Interface mutations in a minibinder against a bacterial HTH hxlR-type domain-containing protein

This site on a bacterial HTH hxlR-type domain-containing protein is mostly helical, with aliphatic side chains and a phenylalanine interspersed among polar and charged groups. A binder has to cover the nonpolar surface while leaving those groups either a partner or access to water. All structures and binding outcomes described here come from computed models of the complex, not from measurement.

Target sequence: MLTQTLRSLERDGLIRRDVYPTVPPRVEYGLTPLGVDVGRLTNTVAEWAVENVDQIFAARSAFDEKAAEAVQLL

Starting binder sequence: SAELEAKKRELESLISQLKEIIRMYRRLMRRLRREGNEAKIEIAEEIFGPAAILKILEIEAVKEEIERLEAAQ

In silico complex, binder last:
């Protein structure tokens, strides 16, 4: 999960990954300017998630059910 | 200097923000683990993981800037 989260943040341009050729290799992460901007929002999004995880789960379940249904019809 | 003191206050604010994220996460995860719903746990981790990582990196960046400012004095 941590590795996937870091890759996703890098893919979205919010962090950068710097690899230094030491022994052993050293990997460092830093924020991009876009990552700094989104930092203003992280606590608000976390608070929103606490309030809405049940609703997000219900929405995902409904979506996944429809997607599975559509595959059967093809 | 004024710049250094402003950065120290920024660091304190960021640390407080990280503590708030962790507190919210722990409270939510206690509930979700009691319910035994792994899909909800995954949703929570998808949101809280990035939030915590970004805040930690903000803190590290400000710490490095403070170190540079102190060395310049």

The 73-residue binder meets the site with two helices. Helix 1 runs along the target from N43 to D54, while helix 2 extends from target F57 and R60 to target I15, Y29 and L31. Each design mutates the best binder so far, called the incumbent. Residues belong to the binder unless identified as the target's.

The first design combines E20H and E45M, and the predicted call is greatly reduced binding. In the starting binder, E20 on helix 1 hydrogen-bonds to target N43, and E45 on helix 2 only grazes target M1. The variant cannot be placed reliably on the target. Loss of the hydrogen bond may contribute, but the two mutations are not separated, and neither is kept.

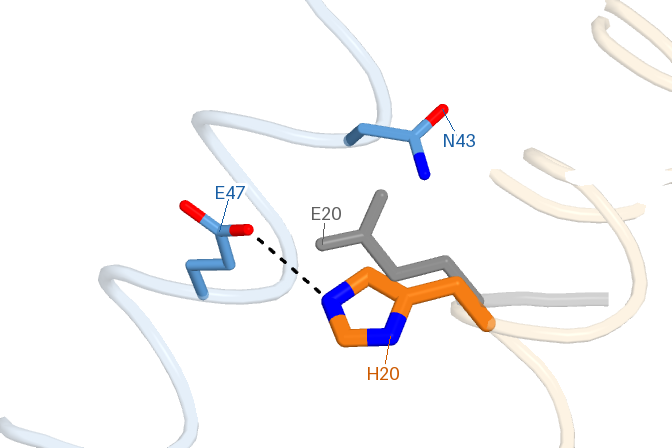
E20H near target N43 and E47, with the old side chain in gray, the new one in orange and target residues in blue. In every panel, a dashed line is a polar contact in that particular model; the text counts only contacts that most of the models share.

For the G49L variant, we expect binding on par with the incumbent's. G49 on helix 2 scarcely reaches target T5, whereas leucine lies against target M1, L2 and T5. Neighboring P50, however, loses its contact with target L9, which may offset the added packing. The starting binder remains the incumbent.

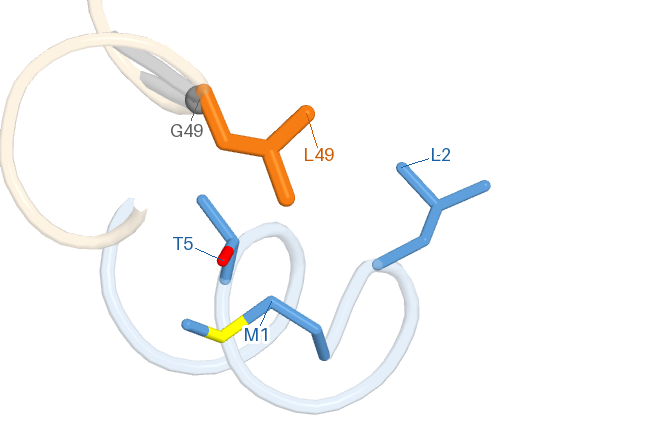
G49L beside target M1, L2 and T5.

Computed against the incumbent, N37G with I43R is strongly negative for binding. N37, in the loop between the helices, rests on target F57, and I43 on helix 2 sits among target V53, I56, F57 and R60. No dependable complex emerges for the variant. Arginine would bring charge into a largely nonpolar patch beside another arginine, and glycine may loosen the loop, so either could be responsible.

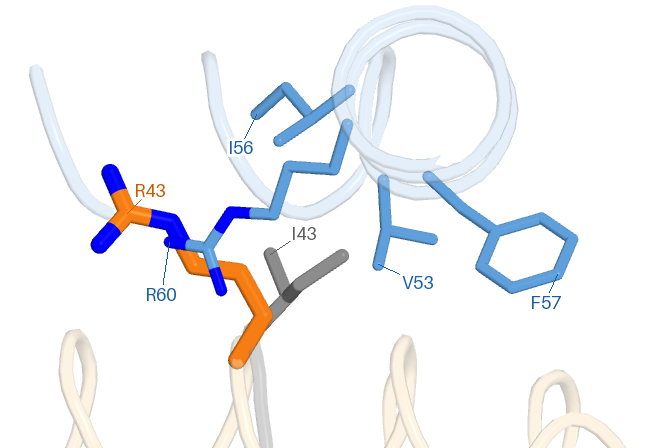
I43R overlaid on the earlier design's pose, with target V53, I56, F57 and R60.

With G49I and E60D, predicted affinity improves over the incumbent's. I49 settles against target T5, while position 60, also on helix 2, has no persistent target contact before or after. E20 loses its hydrogen bond to target N43, and P50 its contact with target L9. Isoleucine may fit here better than leucine, but the contacts do not show why, and an indirect effect of E60D is possible. Both mutations are carried forward.

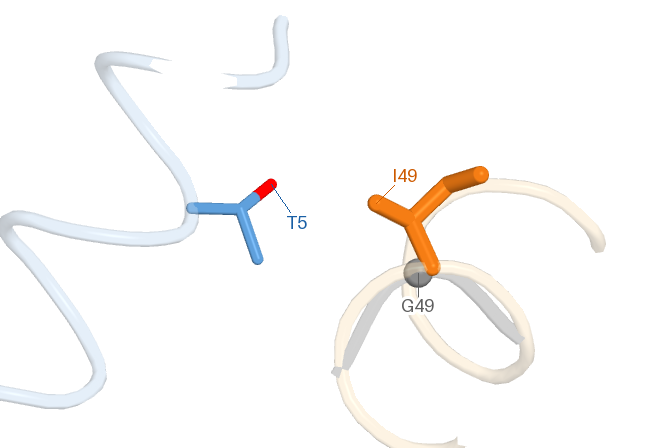
G49I beside target T5.

R31L with A51G leaves the binder's modelled hold on the target much looser. R31 on helix 1 forms a salt bridge with target D54, and A51 on helix 2 lightly brushes target T42 in the incumbent. The variant's placement is uncertain. Leucine cannot replace the charge pair, and glycine tends to destabilize helices, so both are plausible liabilities.

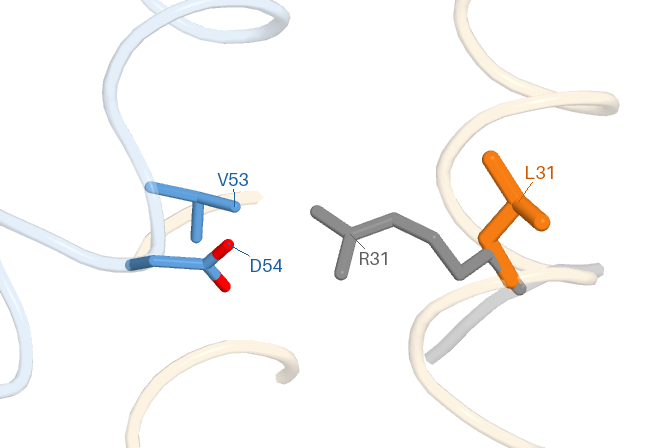
R31L overlaid on the earlier design's pose, with target V53 and D54.

The next design pairs I21L with L28K and is predicted to reduce binding sharply. On helix 1, I21 lies against target N43 and L28 against target V50. The variant has no trustworthy bound arrangement. Pressing a lysine against valine would probably be costly, although this design cannot apportion the loss.

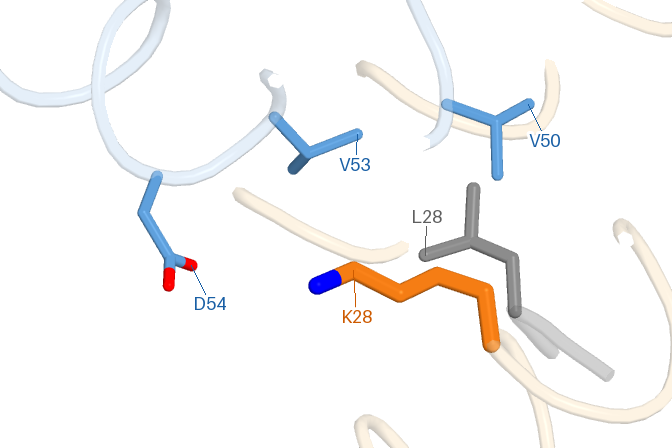
L28K near target V50, V53 and D54.

For I21L alone, we expect weaker binding than the incumbent's. Leucine still meets target N43, but L54 on the other helix loses its contact with target T42, suggesting that the altered branching disturbs nearby packing. The penalty is smaller than in the preceding design, which implies that L28K adds harm of its own there. I21 stays.

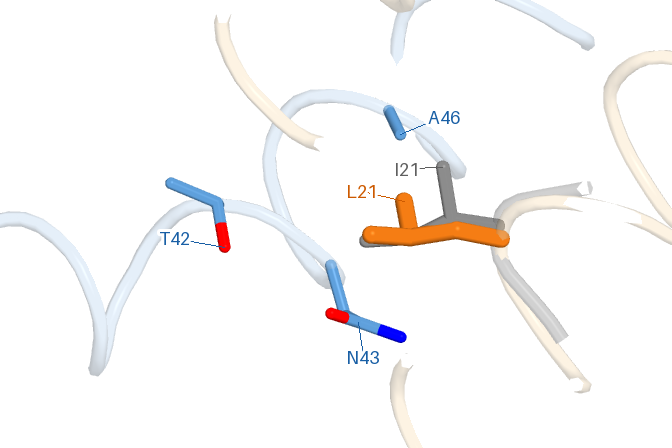
I21L near target T42, N43 and A46.

The computed outcome of N37D with K55Y is strongly negative for binding. In the incumbent, N37 touches target F57, and K55 on helix 2 hydrogen-bonds to target T42 and the backbone of target G39. The new contacts cannot be assigned with confidence. A rigid tyrosine may be unable to reproduce lysine's bonds, and aspartate may be poorly suited to a place against an aromatic ring.

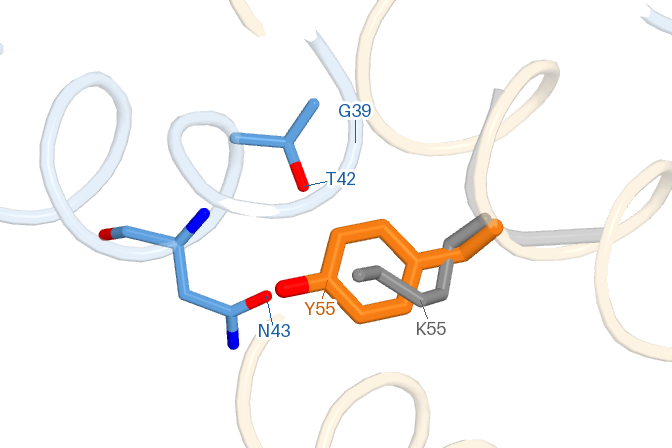
K55Y overlaid on the earlier design's pose, with target G39, T42 and N43.

With K55R and L57M, predicted affinity falls far below the incumbent's. R55 keeps the hydrogen bonds to target G39 and T42 and also reaches target N43. M57, like the leucine it replaces on helix 2, lies against target I15, Y29 and L31. Elsewhere, E20 regains its bond to target N43, and E58 loses contact with target G39. These modest changes do not explain so large a decline, and the incumbent stands.

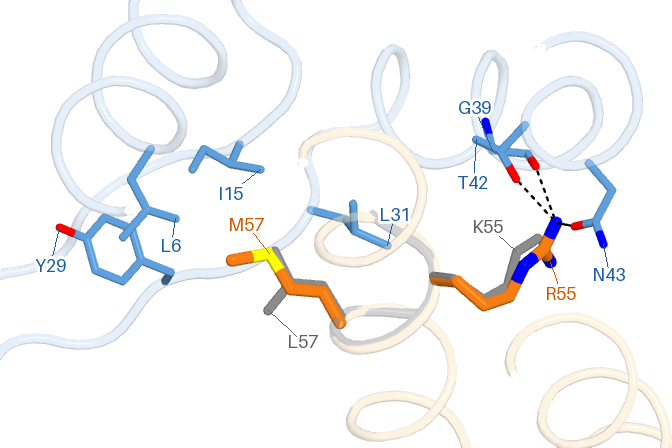
L57M and K55R with target L6, I15, Y29, L31, G39, T42 and N43.

R31M with L32I leaves the predicted hold far looser than the incumbent's. The original helix 1 residues supply the salt bridge to target D54 and packing against target V53, respectively, and the variant finds no well-defined position. Both designs that remove the charge of R31 fare badly, consistent with a useful salt bridge, but each carries a second mutation.

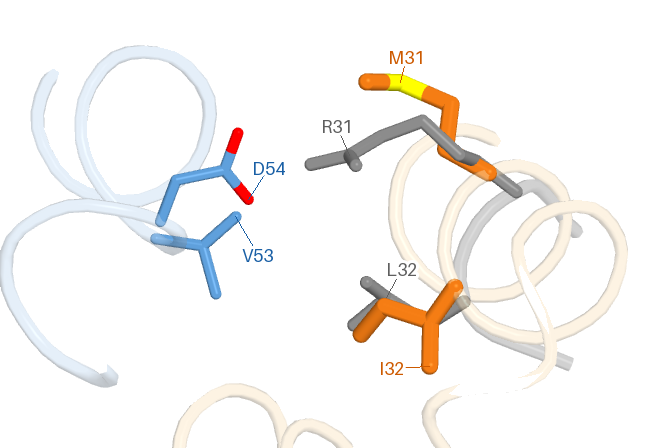
R31M and L32I beside target V53 and D54.

For K55F together with E58V, the predicted call is much reduced binding. E58 on helix 2 ordinarily rests against target L31 and G39, near the hydrogen bonds made by K55. The model gives no reliable view of the replacements. Phenylalanine has no side-chain donor for target G39 or T42, and valine has less reach than glutamate, either of which could matter.

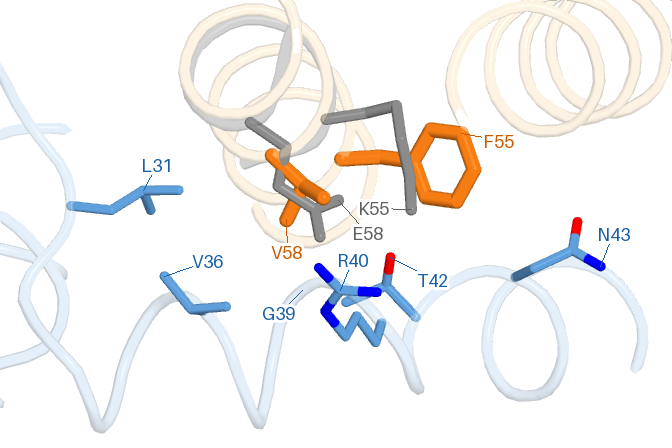
E58V and K55F with target L31, V36, G39, R40, T42 and N43.

For the K40S variant, we expect much weaker binding than the incumbent's. K40, early in helix 2, lies along target D54 and F57 and forms a salt bridge with that aspartate. With serine, the binder can no longer be positioned confidently. This single mutation ties the loss to position 40, probably because serine offers neither the charge nor the long aliphatic stem of lysine.

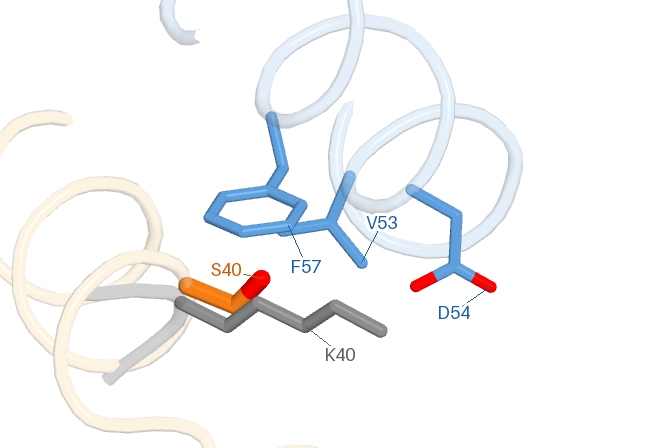
K40S near target V53, D54 and F57.

Computed against the incumbent, M24L with A61R is positive for binding. L24 on helix 1 retains methionine's contacts with target A46, E47 and V50. On helix 2, R61 just reaches target V36, where alanine has no lasting contact. L28 and K40 both gain packing against target V53, while F48 loses target V50, E58 loses target G39, and E20 approaches the like charge of target E47. A subtle reseating may underlie the gain, but neither mutation can be credited alone. Both enter the incumbent.

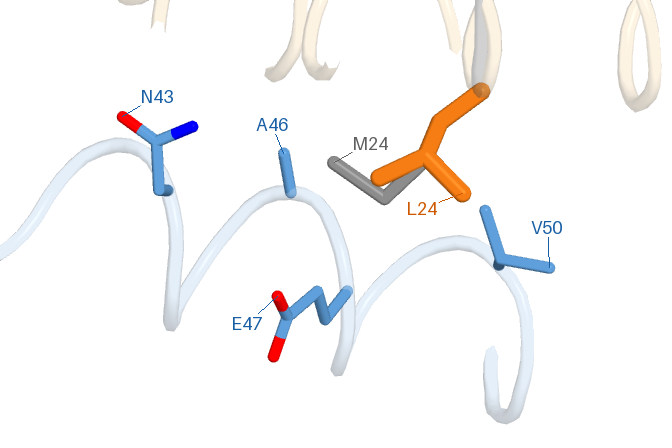
M24L near target N43, A46, E47 and V50.

With N37D and I53S, predicted affinity is greatly diminished. N37 contacts target F57, and I53 on helix 2 nestles among target L2, T5, L6 and L9. The variant's binding geometry is unresolved. Both mutations raise polarity next to nonpolar target side chains, which may account for the decline.

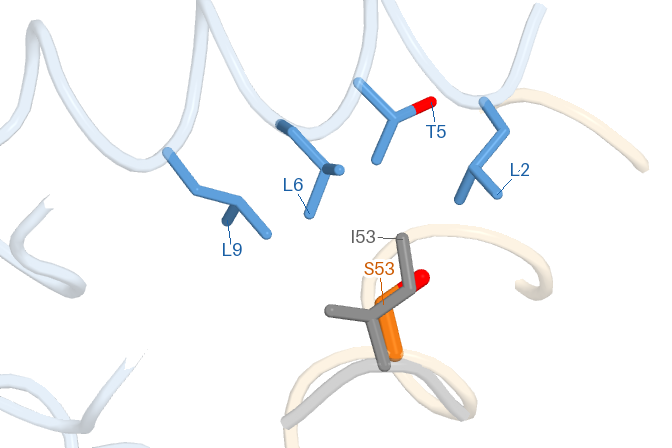
I53S, as paired with N37D, near target L2, T5, L6 and L9.

I43S with F48Y leaves the modelled hold much looser. In the incumbent, I43 covers target V53, I56, F57 and R60, and F48 on the same helix meets target A46 and A49. No credible placement is found for the variant. Serine would give up nonpolar bulk, and tyrosine might bury an unpaired hydroxyl. As with I43R, the result fits a need for hydrophobic packing at position 43 without isolating it.

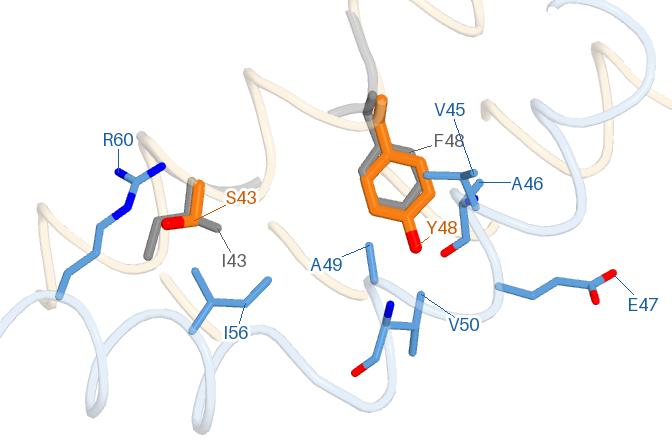
I43S and F48Y overlaid on the earlier design's pose, with target V45, A46, E47, A49, V50, I56 and R60.

Examined alone, I53S is predicted to reduce binding severely. Serine only skims target L2, T5 and L9 and no longer reaches target L6. Farther away, L28 loses target V53, and K55 loses a hydrogen bond that it makes to target N43 in the incumbent. I53S is therefore enough for a large loss without N37D, most likely because it leaves the leucine-rich patch poorly covered.

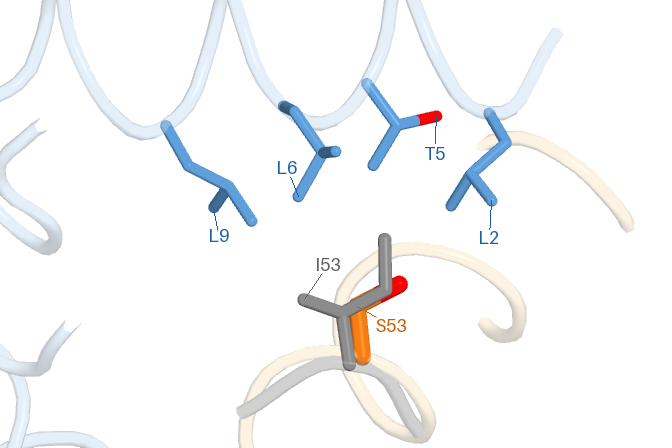
I53S alone, near target L2, T5, L6 and L9.

For the A51L variant, we expect stronger binding than the incumbent's. Alanine contacts only target T42, whereas leucine extends across target T42, V45 and A46. P50 also regains target L9 and R61 settles against target V36, although K55 gives up its bond to target N43. The larger side chain appears to fill nonpolar space that alanine leaves open. This design becomes the incumbent.

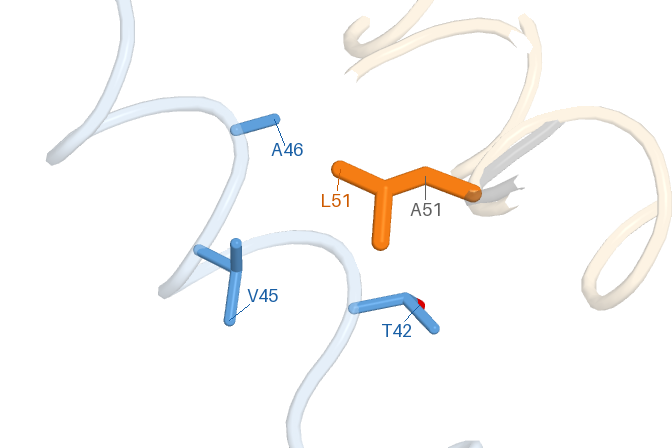
A51L beside target T42, V45 and A46.

The computed outcome of Q17Y is negative for binding. Both glutamine and tyrosine at this helix 1 position lie against target N43 and share a backbone hydrogen bond with it. The unchanged contacts offer no explanation for the decline, and Q17 is retained.

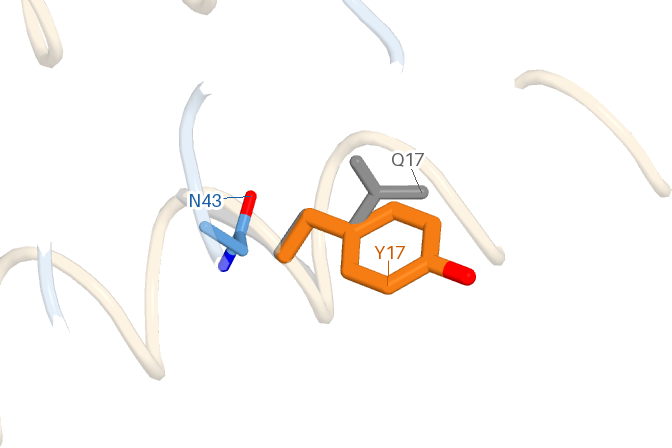
Q17Y beside target N43.

With E45Q, predicted affinity stays about level with the incumbent's. Either side chain makes only glancing contact with target M1, so the charge at this peripheral helix 2 position seems to matter little. The mutation is not adopted.

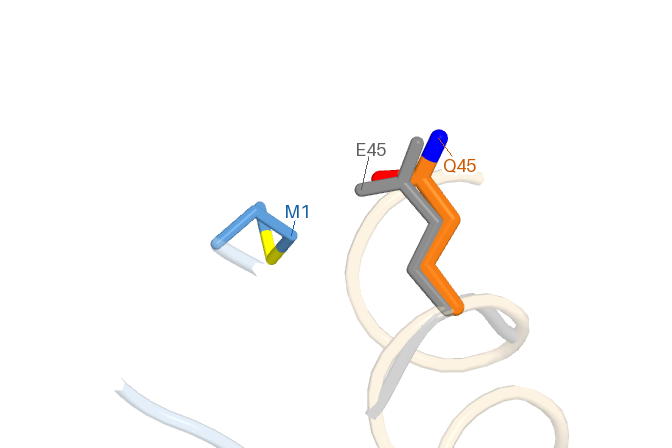
E45Q beside target M1.

The best design overall carries M24L, G49I, A51L, E60D and A61R. It is predicted to bind far better than the starting binder, and its interface is modelled with confidence.

Final binder sequence: SAELEAKKRELESLISQLKEIIRLYRRLMRRLRREGNEAKIEIAEEIFIPLAILKILEIDRVKEEIERLEAAQ

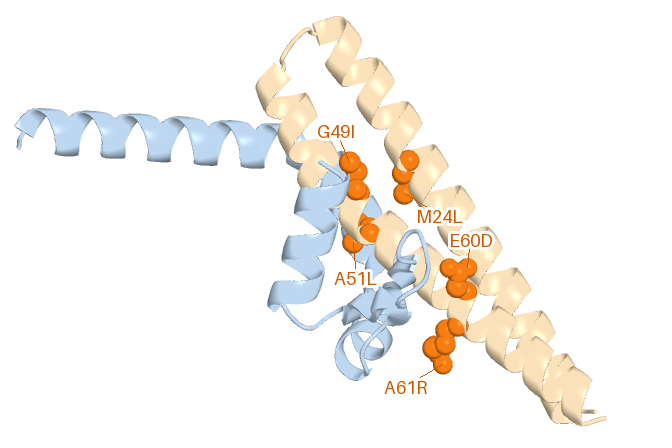
The final complex, with the target in pale blue, the binder in pale orange and side chains that differ from the start as orange spheres.

The predictions favor a binder that presents substantial aliphatic side chains along helix 2. The clearest evidence is for I53 against target L2, T5, L6 and L9, and for L51 against target T42, V45 and A46. Paired mutations also support I43 in the patch around target V53 and F57 and, more tentatively, I49 beside target T5. On helix 1, the models prefer isoleucine to leucine at position 21 and leucine to lysine at position 28. L24 and R61 are favored as a pair, and D60 only in company with I49.

Around this nonpolar core, the predictions favor long, positively charged side chains facing target D54, with direct support for K40 and less direct support for R31. They also favor keeping K55 as a hydrogen-bond donor to target G39 and T42, although every replacement there comes with a second mutation. The changes to avoid are small polar or charged residues on the hydrophobic patches, removal of the salt bridges to target D54, and tyrosine at position 17. Conservative substitutions also warrant caution, since I21L and the K55R and L57M pair preserve their local contacts yet lower predicted affinity.